User: The target is HEPN domain-containing protein, from Bacilli.
Target sequence: MAHIPIEAVPYLESAIYLPMLLIVLDKDHAQIEAGQFKLKRPYFHLIEEARKIAHEDLKKTKAYLTHRNLRVERGNSDEMFTEYYFYFQQAMEIRRYSNIRLRNKVESLLDLYFKKASQVIKEVSHFE
Starting binder sequence: SSKQMKKASKYAKKLMKKMKVVLKNPDDLDATKKVMGQAMRLAKKVAKDNGFSLTIKEVPDDDDADDGVTRAKLSLKQAARALDKTLKFVKKNA
Every structure and binding outcome we discuss comes from a structure prediction model; none has been measured. The first variant is F89Y. F89 sits on the binder's third helix, where it packs against Y87 and M92 of the target. Assume the swap were introduced: is binding to the target predicted to drop?

Reply: No, it's predicted to stay level, so the parent sequence keeps F89. Y89 packs against the same two target residues, Y87 and M92. The likely reason is that tyrosine keeps the aromatic ring. Its added hydroxyl finds no new partner on the target in the model.

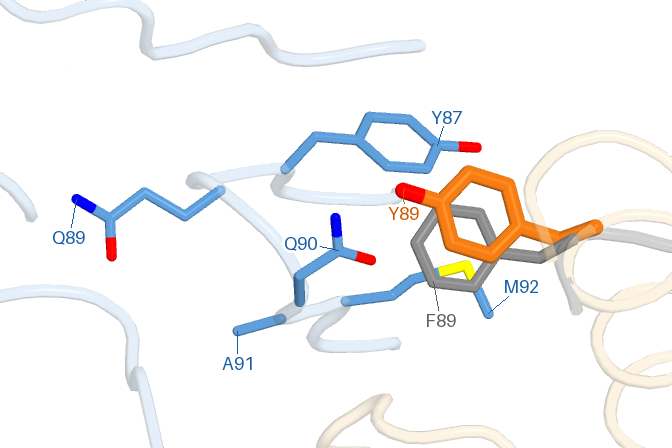
Close-up of F89Y, with the old side chain in gray, the new one in orange and the target's Y87, Q89, Q90, A91 and M92 in blue. Throughout, dashed lines are the polar contacts of just the one model drawn; only those that persist from model to model count as bonds in the text.

User: Next is F52I. F52 lies in the loop just before the binder's first strand, and its one contact is packing against the target's Q90. I'm working through a panel of designs and would appreciate your view: does this swap make the binder stick better?

Reply: Yes, the prediction is that it improves binding, and I52 is carried forward. The new side chain still packs on the target's Q90. Around it, the binder's S53 gains an H-bond to the target's H3 and F89 now reaches Q90 as well, while D61 gives up an H-bond to S98. Isoleucine is smaller than phenylalanine and not aromatic, so it may simply fit better among these neighbors, though that is an inference.

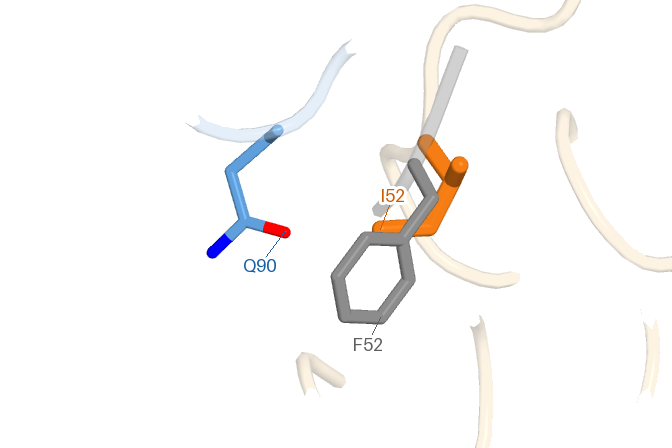
Close-up of F52I beside the target's Q90.

User: With I52 in the parent sequence, consider D61N. D61 is in the loop after the first strand, and in this parent it only grazes the target's S98, I100 and R101. Does the swap compromise binding relative to the running best?

Reply: No, it's a predicted improvement, and N61 joins the parent sequence. N61 now packs properly against the target's I100 and R101, and the binder's D64, further along the same loop, picks up an H-bond to S98. The swap removes a negative charge while keeping the size nearly the same. Losing a negative charge near the positive R101 would not obviously help, so the better packing is the most the contacts offer as an explanation.

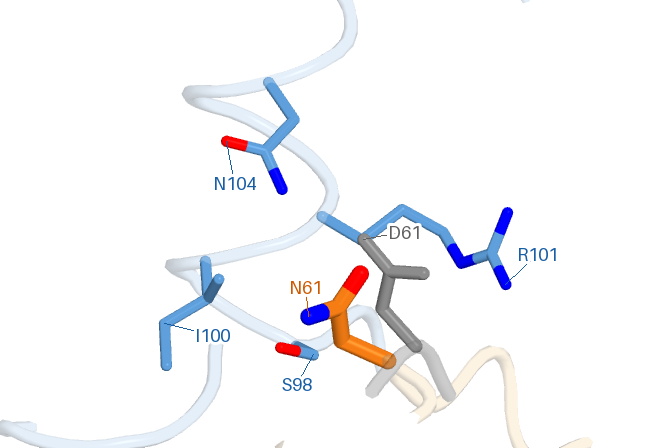
Close-up of D61N, with the target's S98, I100, R101 and N104.

User: Back to the third helix with F89L. In the current parent, F89 packs against four target residues: Y87, Q90, A91 and M92. Could you advise me whether losing the ring for a leucine weakens or strengthens the binder's predicted grip?

Reply: It weakens it, according to the prediction, so F89 stays. L89 keeps only M92. Other contacts go too: the binder's I52 no longer packs on the target's Q90, N93 loses its backbone H-bond to Q90, and E58 stops packing on R96. Leucine is smaller and has no aromatic ring, which probably leaves it unable to cover the patch that phenylalanine covers.

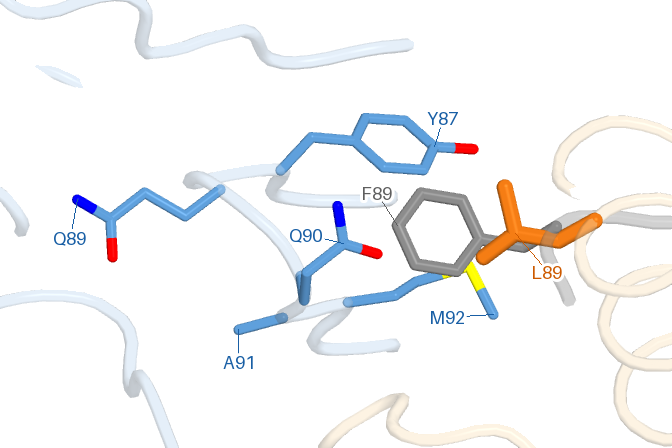
Close-up of F89L, with the target's Y87, Q89, Q90, A91 and M92.

User: Now a double variant, V59L with Q78F. V59, at the end of the first strand, packs on the target's Y97 and R101, and its backbone pairs with R96 and S98. Q78, on the third helix, packs on E83 and R96 and H-bonds to R96. Assume both swaps were introduced. Is binding predicted to drop?

Reply: No, it's predicted to rise, and both swaps are carried forward. L59 keeps the backbone pairing and adds R95 to its packing on Y97 and R101. F78 gives up the H-bond to R96 but still packs on R96 and E83, and now on I94 too. Both new side chains are larger and more greasy, which may explain the gain. The two came together, so neither can be given the credit alone.

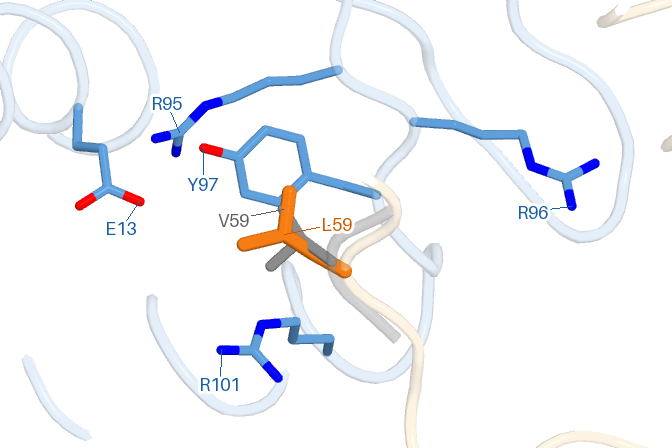
Close-up of V59L from the double variant, with the target's E13, R95, R96, Y97 and R101.

User: The next variant is E58D. E58 is on the first strand and forms a salt bridge with the target's R96. Does shortening this acid make the binder stick better?

Reply: No, binding is predicted to stay roughly where it was, and the parent sequence keeps E58. D58 still makes the salt bridge with the target's R96. The binder's R71 does come near R96, placing two positive charges close together, but with no visible effect on the outcome. The negative charge seems to be what matters in this pair, more than the length of the side chain carrying it.

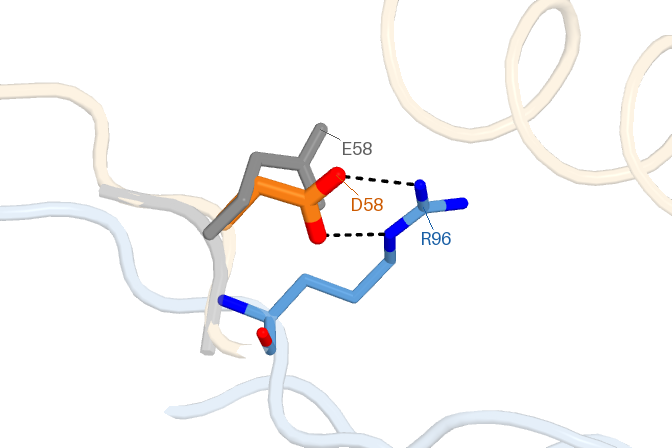
Close-up of E58D beside the target's R96.

User: Then T55D. T55 sits mid-strand: its backbone pairs with the target's M92 and I94, and its side chain packs on E93. Does putting an acid there compromise binding relative to the running best?

Reply: No, it's predicted to match it, so T55 remains. D55 keeps the backbone pairing and the packing on E93, but now sits near that glutamate with the same charge. Meanwhile the binder's K57 turns from packing on the target's R95 to a salt bridge with E93. That new attraction may offset the repulsion.

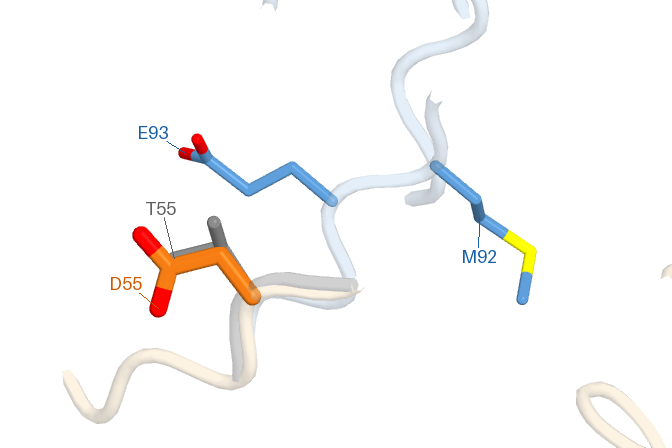
Close-up of T55D, with the target's M92 and E93.

User: K85E reverses a charge on the third helix. K85 forms a salt bridge with the target's E73, H-bonds to Y87, and packs on Y85 and M92. Does the swap weaken or strengthen the binder's grip?

Reply: Neither: the grip is predicted to be essentially unchanged, and K85 stays. That is surprising, because E85 retains only the packing on the target's Y85. The salt bridge to E73 is gone, as expected when both residues are negative. The contacts don't explain why the loss costs nothing; at most, they suggest this salt bridge contributes little.

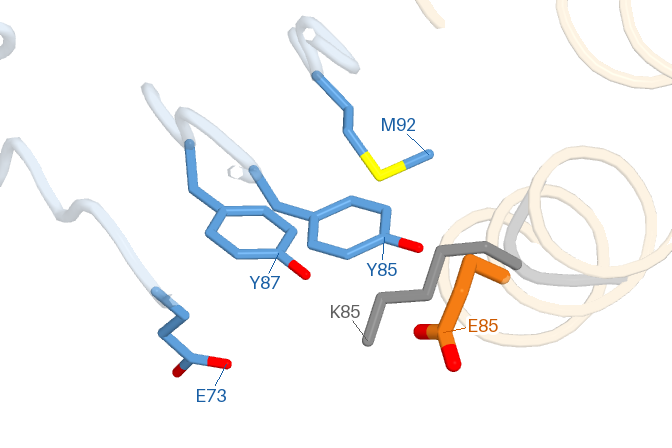
Close-up of K85E, with the target's E73, Y85, Y87 and M92.

User: Position 55 again, this time T55V. The starting point is as before: backbone pairing with the target's M92 and I94, and side-chain packing on E93. Assume the swap were introduced. Is binding predicted to drop?

Reply: No, it's predicted to stay level, and the parent sequence is unchanged. V55 reproduces every contact T55 made. Valine is close to threonine in size but lacks the hydroxyl, which made no H-bond to the target in the first place, so there was probably little to lose.

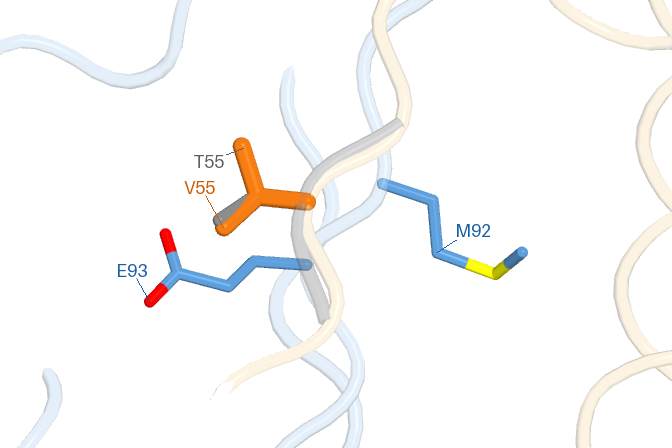
Close-up of T55V, with the target's M92 and E93.

User: Now L59I. L59 packs on the target's R95, Y97 and R101, with backbone pairing to R96 and S98. Does isoleucine make the binder stick better here?

Reply: No, the prediction leaves binding roughly where it was, and L59 is kept. I59 holds the backbone pairing and the packing on the target's Y97, but lets go of R95 and R101. Elsewhere, the binder's E58 now packs on R96, and R71 comes near that same arginine. Isoleucine is as greasy as leucine and about the same size, which may be why the lost packing goes unpunished.

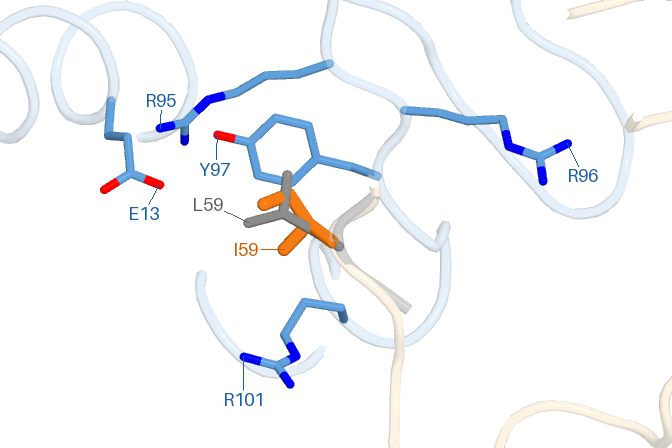
Close-up of L59I, with the target's E13, R95, R96, Y97 and R101.

User: E58P is next. E58 holds the target's R96 through a salt bridge, in the middle of the binder's strand-pairing stretch. Does proline compromise binding relative to the running best?

Reply: Yes, it's predicted to compromise it, so E58 stays. P58 packs on the target's R96 but cannot form a salt bridge. The binder's D63 takes up that role instead, yet the neighboring L59 loses its backbone pairing with R96 and its packing on R95 and Y97. Proline is a poor fit for a paired strand, because its backbone has no hydrogen to donate, and that probably disturbs L59.

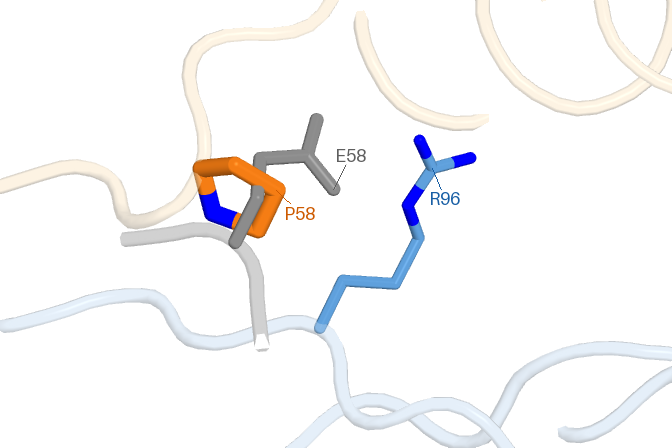
Close-up of E58P beside the target's R96.

User: Another double variant: N61H with D64S, both in the loop after the first strand. N61 packs on the target's I100 and R101, and D64 H-bonds to S98. Does the pair weaken or strengthen the binder's grip?

Reply: Neither, by prediction, and the parent sequence keeps N61 and D64. H61 still packs on the target's I100 and R101, and adds packing and H-bonds to S98, from both its side chain and its backbone. S64 has no steady contact with the target. H61 thus seems to take over S98 from D64, although the pair was only tried together, so their separate effects are unknown.

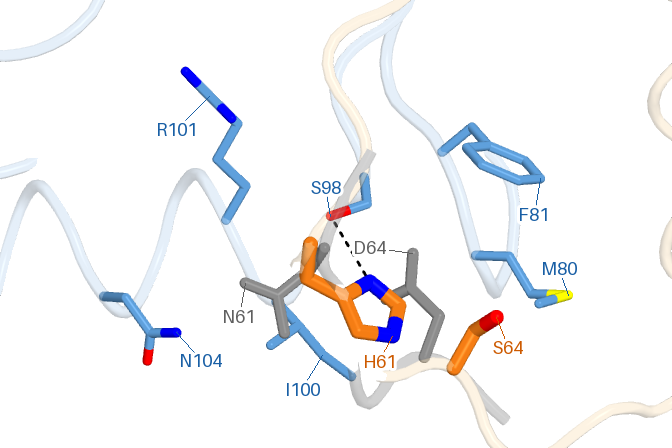
Close-up of N61H and D64S, with the target's M80, F81, S98, I100, R101 and N104.

User: On to S53T, at the start of the first strand. S53 packs on the target's M1 and A91, H-bonds to H3 and to the backbone of A2, and pairs through its own backbone with Q90 and M92. Assume the swap were introduced. Is binding predicted to drop?

Reply: No, it's predicted to stay level, and S53 remains. T53 keeps the backbone pairing, the H-bond to the target's A2 and the packing on A91. It trades the H-bond to H3 for packing on it, and loses M1. The binder's I56 also stops packing on I94. Threonine keeps serine's hydroxyl and adds only a little bulk, which is consistent with a small effect.

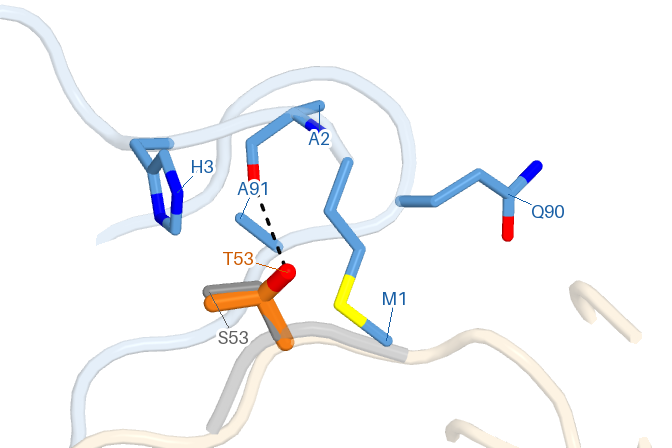
Close-up of S53T, with the target's M1, A2, H3, Q90 and A91.

User: S53V now, together with E58Q. S53 has the contacts you just compared against, and E58 has its salt bridge with the target's R96. Do these two swaps make the binder stick better?

Reply: No, binding is predicted to stay about the same, and neither swap is adopted. V53 loses both side-chain H-bonds, yet keeps the backbone pairing and packs on the target's M1, H3 and A91. Q58 replaces the salt bridge with an H-bond to R96. At S98, the binder's N61 backbone takes over from D64. Packing may make up for the polar contacts lost at 53, but the swaps came as a pair, so one could be masking the other.

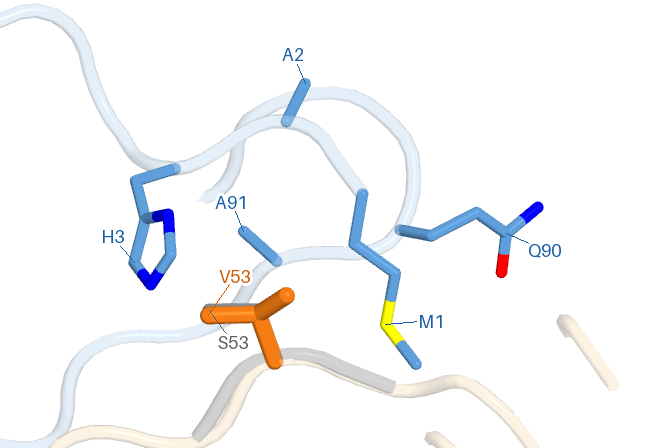
Close-up of S53V from the double variant, with the target's M1, A2, H3, Q90 and A91.

User: Next, L59Y with S75P. L59 packs on the target's R95, Y97 and R101 and pairs through its backbone with R96 and S98. S75, on the third helix, H-bonds to R96. Does this pair compromise binding relative to the running best?

Reply: Yes, it's predicted to, and both original residues stay. Y59 actually keeps all of L59's contacts and adds an H-bond to the target's R95. P75 only packs on R96, its H-bond gone, and the binder's L74 loses its packing on D78. Proline tends to disrupt helices, so S75P is a reasonable suspect, but nothing here separates the two swaps.

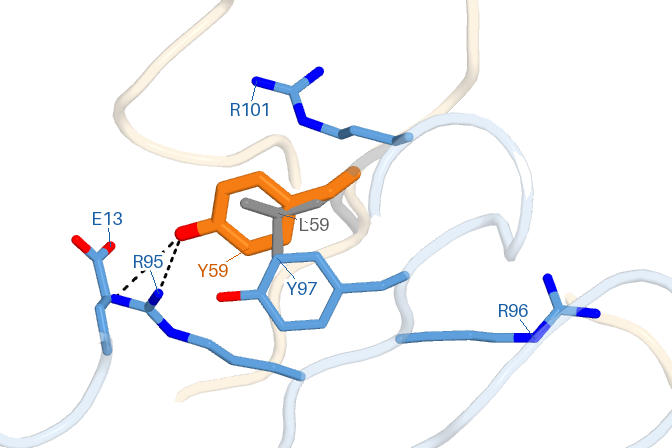
Close-up of L59Y from the double variant, with the target's E13, R95, R96, Y97 and R101.

User: S53L puts a larger greasy side chain at position 53, in place of a serine that H-bonds to the target's H3 and A2 backbone and packs on M1 and A91. Does it weaken or strengthen the grip?

Reply: Neither; the grip is predicted to hold steady, and S53 is retained. L53 packs on the target's M1, H3 and A91, and the backbone pairing with Q90 and M92 survives. Both side-chain H-bonds disappear, and the binder's I56 no longer packs on I94. As with valine, greasy packing probably stands in for the lost polar contacts.

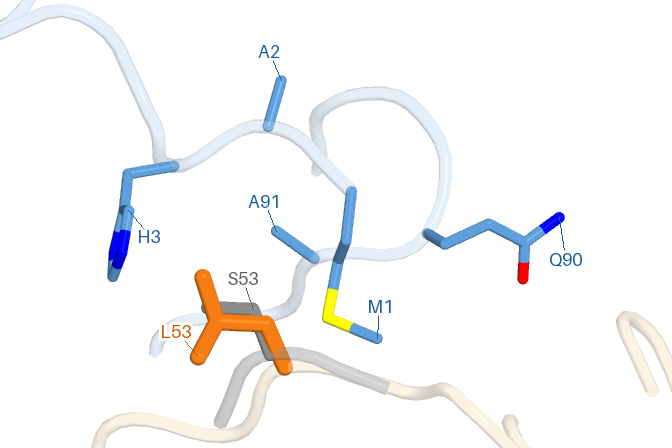
Close-up of S53L, with the target's M1, A2, H3, Q90 and A91.

User: Consider L54Y. L54, on the first strand, packs on the target's I94 and touches nothing else. Assume the swap were introduced. Is binding predicted to drop?

Reply: Yes, it's predicted to drop, so L54 stays. Y54 still packs on the target's I94, but the binder's I56 loses its own packing there. Tyrosine is bulkier and more polar than leucine, so it may crowd a small greasy contact that the two binder residues share. The contacts give only that modest clue.

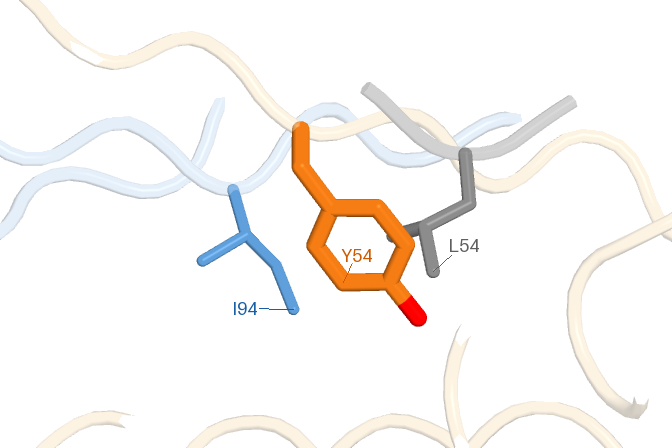
Close-up of L54Y beside the target's I94, with the old binder laid onto the new pose.

User: Which sequence does that leave as the best, and what does this target want from a binder?

Reply: The best design carries four swaps from the start, F52I, D61N, V59L and Q78F, and is predicted to bind far better than the starting sequence.
Final binder sequence: SSKQMKKASKYAKKLMKKMKVVLKNPDDLDATKKVMGQAMRLAKKVAKDNGISLTIKELPNDDDADDGVTRAKLSLKFAARALDKTLKFVKKNA

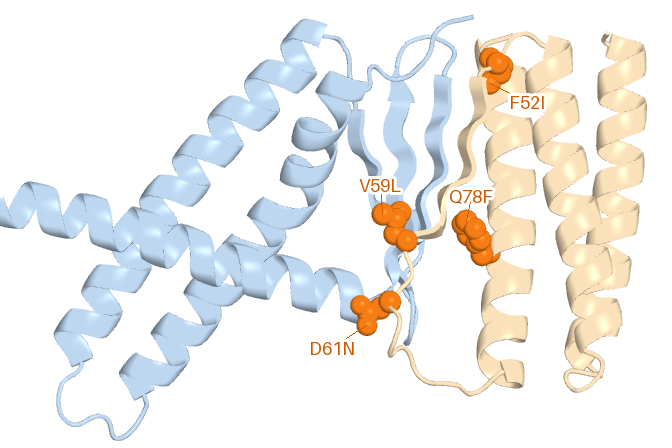
The whole final complex, with the target in pale blue, the binder in pale orange and the side chains that differ from the start as orange spheres.

The predictions favor a binder strand, residues 53 to 59, that pairs backbone to backbone with the target's stretch from Q90 to S98. Side chains at 53 and 55 look flexible: small polar and greasy residues hold level at both, as does an acid at 55, though valine at 53 was tried only alongside E58Q. What to avoid is proline at 58, which costs the neighboring pairing. That position suits an acid facing the target's R96; glutamine also held level, but only in a pair.

Greasy contacts need the right shape. Position 54 favors leucine over tyrosine against I94, and position 52 favors isoleucine over phenylalanine beside Q90. Position 59 accepts leucine or isoleucine; tyrosine there remains unresolved, because it came with S75P. Phenylalanine at 78 looks promising near E83, I94 and R96, but it arrived with V59L.

On the third helix, position 89 wants an aromatic ring over the target's Y87 and M92: phenylalanine and tyrosine rank level, while leucine falls behind. A lysine at 85 can pair with E73, but the predictions don't depend on it. R81 also forms a salt bridge, with the target's E83, though no variant tests it.

In the loop, asparagine at 61 is favored over aspartate near I100 and R101, and histidine is tolerated when paired with D64S. Overall, the predictions favor protecting the strand pairing and the aromatic at 89 first, then fitting greasy side chains by size.